Scientist: The target is the ribbon-helix-helix antitoxin component of a toxin-antitoxin system from Eubacteriales: MLSKNVFIDGIERLVLEYKDKGFDMTKEKAEQWYSFMKNMSESEFNRKIDNCLMTCRRSPTMADVLDIKDNPNETQRPQIPYI

The starting antibody Fv, with its heavy (H:) and light (L:) chains each numbered sequentially, is: VH: QVQLQESGAELVRPGASVKLSCKASGYTFTFYGMNWVKQRPGQGLEWIGNIRPILKLINYNQKFKDKATLTVDKSSNTAYIQLSSPTSEDSAVYYCTRRVRMNYYWGQGTTLTVSA VL: DIQLTQSPALMSASPGEKVTMTCSASSSINNVYWYQQKPRSSPKPWIYLESPLESGVPARFSGSGSGTSYSLTISSMEAEDAATYYCQQGHGLAMTFGGGTKLELK

Colleague: All structures and binding effects here are computed estimates, untested by experiment.

Scientist: The first trial is H:Lys56Ala, in CDR-H2, where the lysine lies near the target's like-charged Lys19. Is the predicted effect on affinity positive, negative, or null?

Colleague: Negative, so the starting design remains the template. Alanine makes no steady target contact. Removing a repulsion might be expected to help, so the contacts don't explain this result.

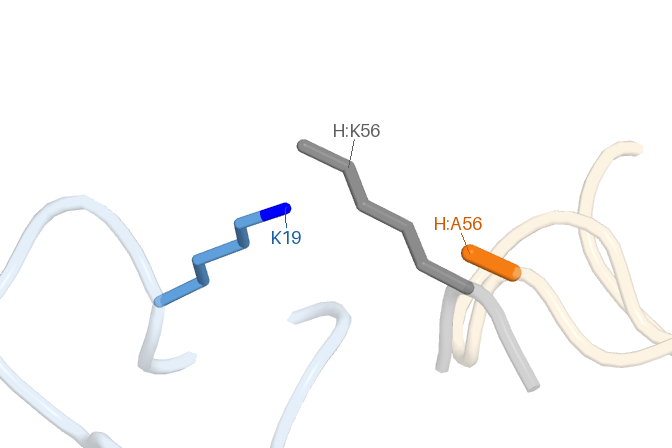
H:Lys56Ala near target Lys19, with the old side chain gray, the new one orange and target residues blue. Here and below, any dashes link polar atoms that lie close in one sampled model; some don't hold up in repeat predictions, and the text doesn't count them.

Scientist: Take H:Ile54Trp with H:Lys56Tyr. The isoleucine, also in CDR-H2, rests against target Glu12, Val15 and Leu16, and the lysine is near Lys19. What's the verdict: tighter, looser, or the same?

Colleague: Far looser, by prediction, and no reliable bound arrangement emerges. Two large rings may crowd the target helix, but their effects can't be separated.

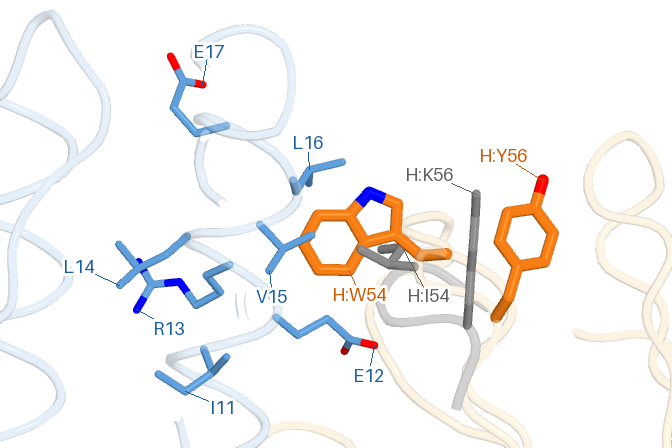
H:Ile54Trp and H:Lys56Tyr laid onto the template's pose, beside target Glu12, Val15 and Leu16.

Scientist: In CDR-L3, L:Gly92 hydrogen-bonds through its backbone to target Asn5. Is L:Gly92Gln neutral for binding?

Colleague: No, it's predicted to be beneficial, and it becomes the template. The backbone bond persists, and neighboring L:Leu93 now also rests on Asn5. Glutamine adds no contact of its own, so I suspect it steadies a loop that glycine leaves flexible.

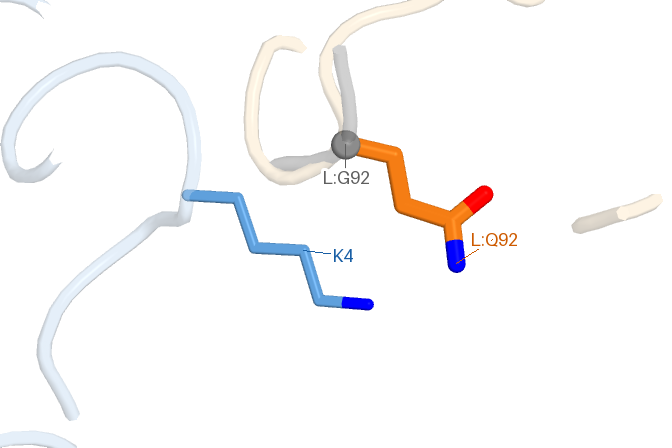
L:Gly92Gln with target Lys4.

Scientist: Would ordering H:Ile54Phe alone, at that contact with target Glu12, Val15 and Leu16, give me a better binder?

Colleague: No, the prediction is a much worse one. Phenylalanine keeps only Leu16, and H:Arg99 in CDR-H3 loses its hydrogen bond to the backbone of target Asn5. A broad ring probably fits this helix face poorly and shifts the binder.

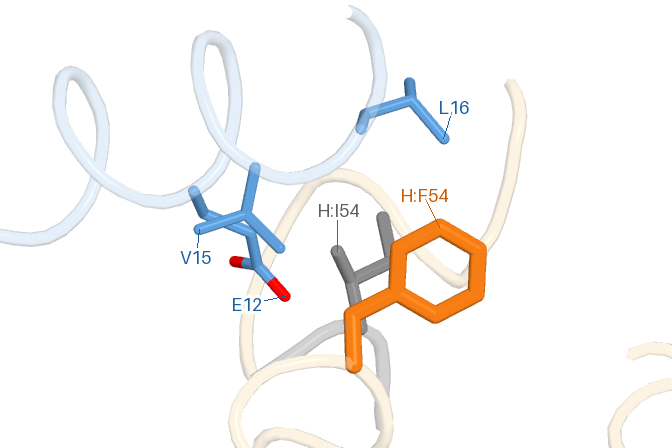
H:Ile54Phe against target Glu12, Val15 and Leu16.

Scientist: Consider H:Ile54Leu at the same spot, with L:Asn31Leu in CDR-L1, where the asparagine hydrogen-bonds to target Ser3 and Glu42. Which way does affinity move, if at all?

Colleague: Down, in the model. H:Leu54 keeps Glu12 and Leu16 but misses Val15, while L:Leu31 just leans on Ser3. L:His91 also loses a backbone bond to target Asn5, though other contacts form. Isoleucine's branching may suit the helix better, but either replacement could be responsible.

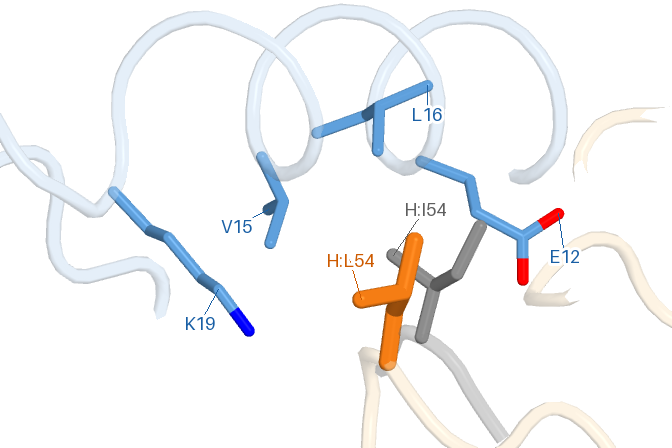
H:Ile54Leu with target Glu12, Val15, Leu16 and Lys19.

Scientist: L:Asn30, in CDR-L1, hydrogen-bonds to the backbone of target Met1. Does L:Asn30Asp bind tighter, looser, or the same?

Colleague: The estimate is looser. Aspartate keeps that bond and nestles against Met1, but it brings a negative charge near target Glu42, and L:Asn31 loses its bond to Ser3. Repulsion between the two acids is the likely cost.

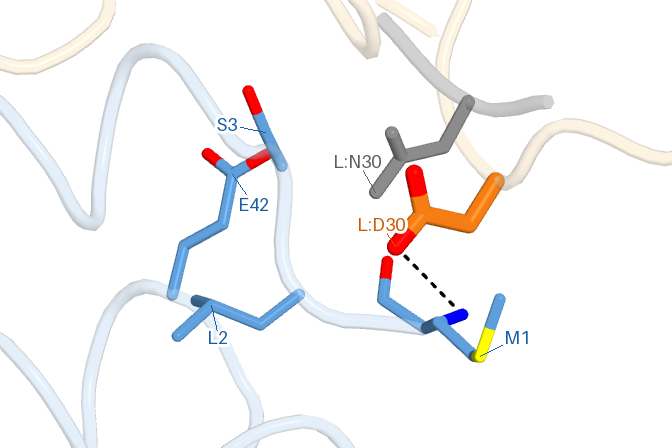
L:Asn30Asp among target Met1, Leu2, Ser3 and Glu42.

Scientist: Now H:Ile54Trp with L:Leu93Ser. The isoleucine meets target Glu12, Val15 and Leu16, and the CDR-L3 leucine covers Lys4, Asn5 and Ile8. Is the pair neutral?

Colleague: No, it's modeled as severely detrimental, and the complex can't be placed with confidence. Every variant with a ring at H:54 has fared badly, which points toward tryptophan, though the small, polar serine may contribute.

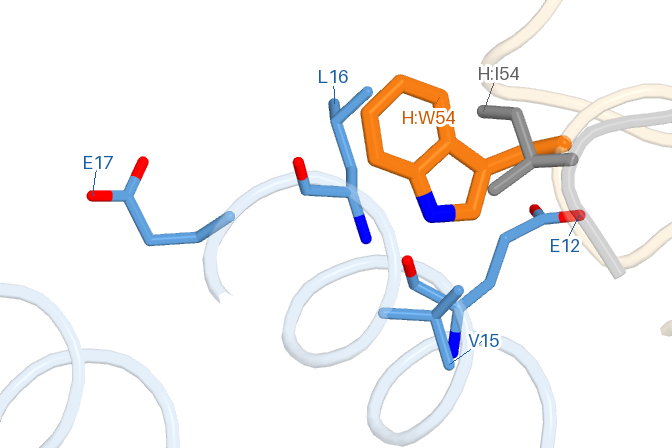
H:Ile54Trp laid onto the template's pose, beside target Glu12, Val15, Leu16 and Glu17.

Scientist: If I order L:Leu93Val, shortening the side chain over target Lys4, Asn5 and Ile8, do I get a better binder?

Colleague: No, an equivalent one is expected, so the template stays. Valine only grazes Asn5 and Ile8, and H:Leu55 loses contact with Ile8, while L:Asn30 gains a hydrogen bond to target Glu42. Leucine's full reach seems dispensable.

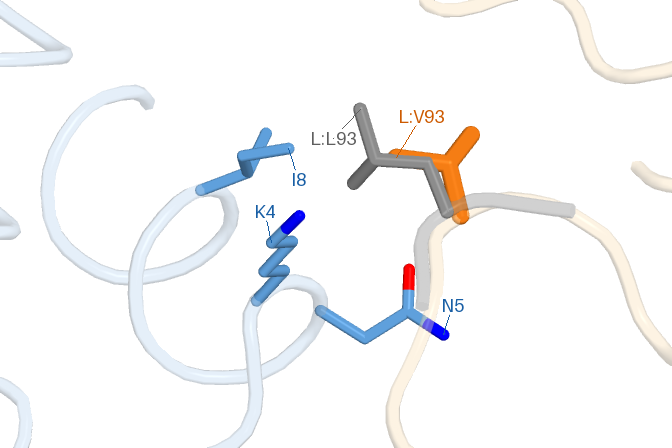
L:Leu93Val with target Lys4, Asn5 and Ile8.

Scientist: L:Asn30Ser replaces the asparagine bonded to the backbone of target Met1. Is the effect positive, negative, or null?

Colleague: Essentially null, as computed, and it isn't kept. Serine merely brushes Met1 and Ser3, and L:His91 loses its backbone bond to target Asn5. Given the aspartate result, avoiding negative charge here apparently matters more than bonding to Met1.

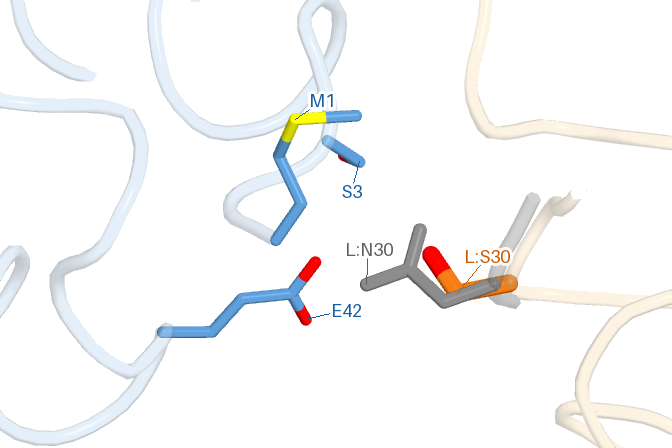
L:Asn30Ser near target Met1, Ser3 and Glu42.

Scientist: Give me a verdict on L:Asn31Met, which replaces the side chain hydrogen-bonded to target Ser3 and Glu42.

Colleague: Predicted binding is about the same, so asparagine stays. Methionine lies against Ser3, Val6 and Glu42, while L:Asn30 picks up a bond to Glu42 and L:Gly90 one to Ser3. The flexible side chain's packing and these neighbors plausibly make up for the lost bonds.

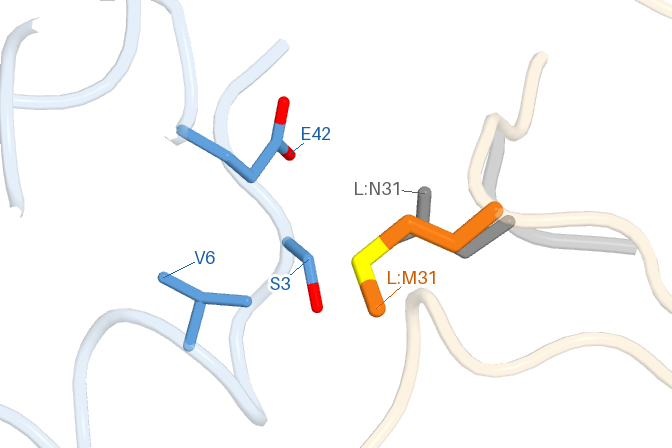
L:Asn31Met against target Ser3, Val6 and Glu42.

Scientist: H:Tyr104, in CDR-H3, has only a glancing contact with target Asn5. Is H:Tyr104His a neutral change?

Colleague: No, it's predicted to be detrimental. Histidine has no lasting target contact, H:Arg99 loses its hold on Asn5, and H:Met102 leaves Val6. L:Tyr48 gains contact with target Glu42, apparently without compensating. The effect may be indirect, through the shape of CDR-H3.

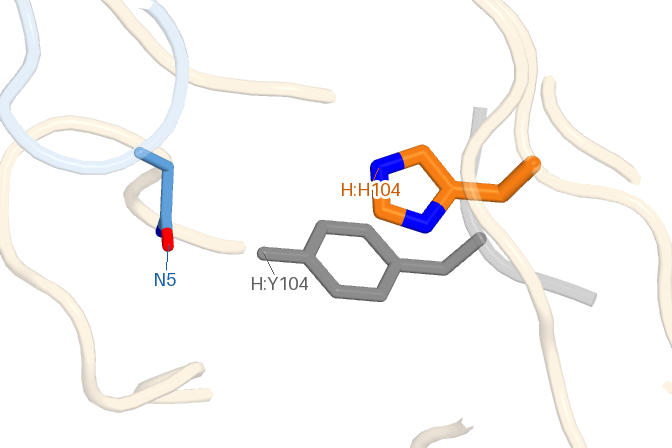
H:Tyr104His near target Asn5.

Scientist: H:Arg52, in CDR-H2, lies on target Ile8 and forms salt bridges with Asp9 and Glu12, while L:Asn31 bonds to Ser3 and Glu42. Would H:Arg52His with L:Asn31Arg be a better binder to order?

Colleague: No, a far worse one by prediction, with no trustworthy pose. Histidine is shorter and mostly uncharged, so it probably can't bridge those acids. The long arginine at L:31 could also be disruptive, and neither replacement is tried alone.

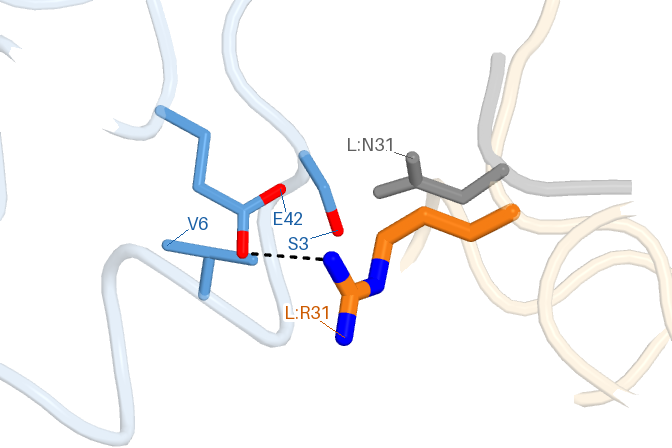
L:Asn31Arg with target Ser3, Val6 and Glu42.

Scientist: Take H:Leu55Gly with H:Tyr104Phe. The CDR-H2 leucine sits against target Ile8, Glu12 and Val15, and the tyrosine skims Asn5. Is their effect positive, negative, or null?

Colleague: Strongly negative in the model, which finds no convincing way to seat the binder. Glycine removes a hydrophobic side chain from the helix face, whereas phenylalanine removes only a hydroxyl. I suspect the glycine more, but the pairing leaves that open.

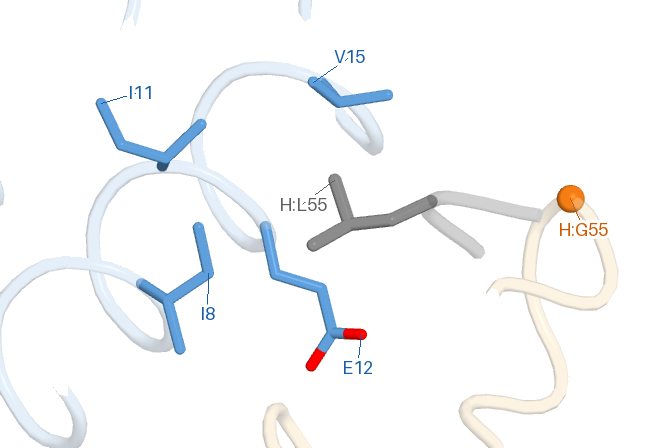
H:Leu55Gly laid onto the template's pose, beside target Ile8, Ile11, Glu12 and Val15.

Scientist: L:Leu93Gly removes the side chain covering target Lys4, Asn5 and Ile8. Tighter, looser, or the same?

Colleague: Looser, according to the prediction. Glycine hardly reaches those residues, and although new hydrogen bonds form elsewhere, L:Asn31 loses its bonds to Ser3 and Glu42. Since valine is tolerated with little contact, the trouble may be a floppier loop as much as lost packing.

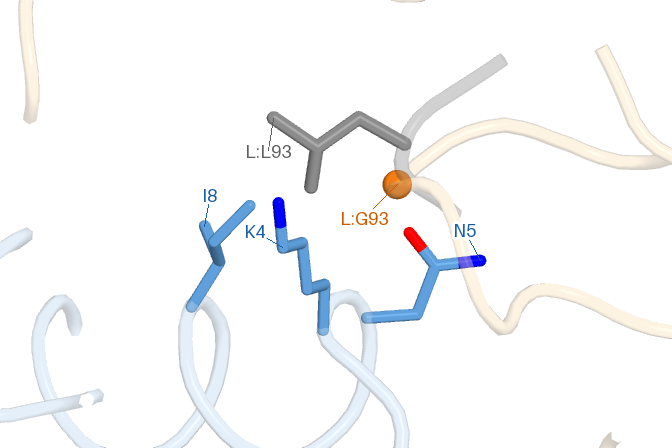
L:Leu93Gly with target Lys4, Asn5 and Ile8.

Scientist: What about H:Tyr104Glu with L:Gly90Asp? The tyrosine grazes target Asn5, and the CDR-L3 glycine bonds to it through the backbone. Is that neutral?

Colleague: Yes, roughly neutral as modeled, so neither is kept. H:Glu104 makes no steady contact, while L:Asp90 retains the backbone bond, rests on Asn5 and hydrogen-bonds to Ser3. H:Leu55 loses target Ile8 and Val15, and H:Arg99 its bond to Asn5. Gains and losses may cancel.

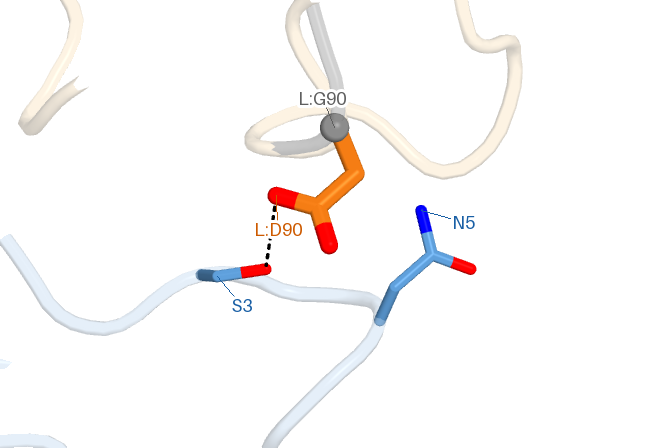
L:Gly90Asp with target Ser3 and Asn5.

Scientist: H:Phe31, in CDR-H1, lies against target Arg13 and Leu16. Would ordering H:Phe31Arg improve on what I have?

Colleague: Yes, it's predicted to bind better, and it becomes the template. Arginine forms a salt bridge with Glu12, despite sitting near the like-charged Arg13. H:Tyr32 gains a backbone bond to Glu12, and H:Leu55 reaches target Ile11. Engaging Glu12 more fully probably outweighs the repulsion and lost packing.

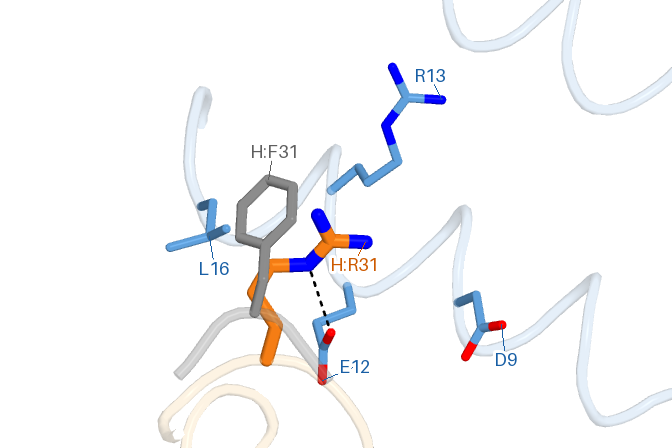
H:Phe31Arg among target Asp9, Glu12, Arg13 and Leu16.

Scientist: Consider H:Tyr32Gly with L:Gln92Asp. The CDR-H1 tyrosine rests on target Asp9 and bonds to Glu12 through its backbone, and the glutamine's backbone bonds to Asn5. Is the effect positive, negative, or null?

Colleague: The predicted effect is positive, and both enter the template. Both backbone bonds survive, and L:Asp92 adds a salt bridge to target Lys4. However, H:Gly32 no longer touches Asp9, H:Arg31 loses its bridge to Glu12, H:Ile54 leaves Val15, and H:Leu55 leaves Ile11. The new charge pair is a plausible reason for the gain, but neither replacement is isolated.

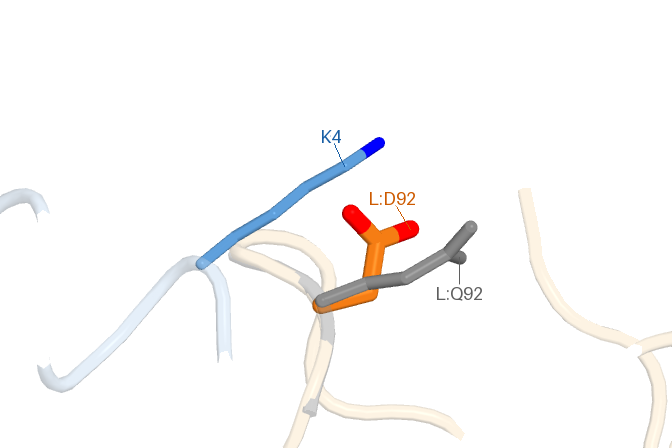
L:Gln92Asp with target Lys4.

Scientist: Which design comes out best overall?

Colleague: That one, which differs from the start by H:Phe31Arg, H:Tyr32Gly and L:Gly92Asp. It has a confidently modeled interface and is predicted to bind far better than the start. Its sequence is: VH: QVQLQESGAELVRPGASVKLSCKASGYTFTRGGMNWVKQRPGQGLEWIGNIRPILKLINYNQKFKDKATLTVDKSSNTAYIQLSSPTSEDSAVYYCTRRVRMNYYWGQGTTLTVSA VL: DIQLTQSPALMSASPGEKVTMTCSASSSINNVYWYQQKPRSSPKPWIYLESPLESGVPARFSGSGSGTSYSLTISSMEAEDAATYYCQQGHDLAMTFGGGTKLELK

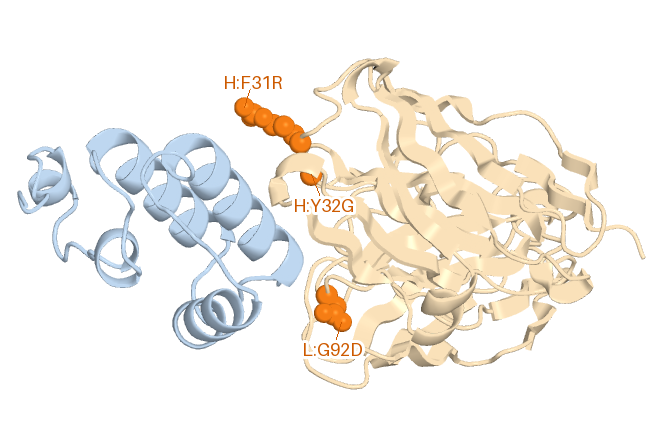
The whole final complex, with the target pale blue, the binder pale orange and the side chains that differ from the start as orange spheres.

Scientist: So what does this target want from a binder?

Colleague: The predictions favor positive charge facing target Asp9 and Glu12, supplied by H:Arg52 and H:Arg99, with the backbone of H:32 also bonding to Glu12. Arginine is favored over phenylalanine at H:31, although its salt bridge doesn't persist. Aliphatic side chains suit the helix around target Ile8, Glu12 and Val15, namely H:Ile54 and H:Leu55, while H:Met102 covers Val6.

Near the target's N-terminus, they favor backbone hydrogen bonds from L:90 through L:92 to Lys4 and Asn5. L:92 does better with a side chain, possibly best an acid facing Lys4, and L:93 accepts leucine or valine. Uncharged residues suit the approach to target Glu42: asparagine or serine at L:30, and asparagine or methionine at L:31.

They disfavor rings at H:54, aspartate at L:30, glycine at L:93, alanine at H:56 and histidine at H:104. Giving up H:Arg52 or H:Leu55 also looks risky, though that evidence comes only from paired replacements.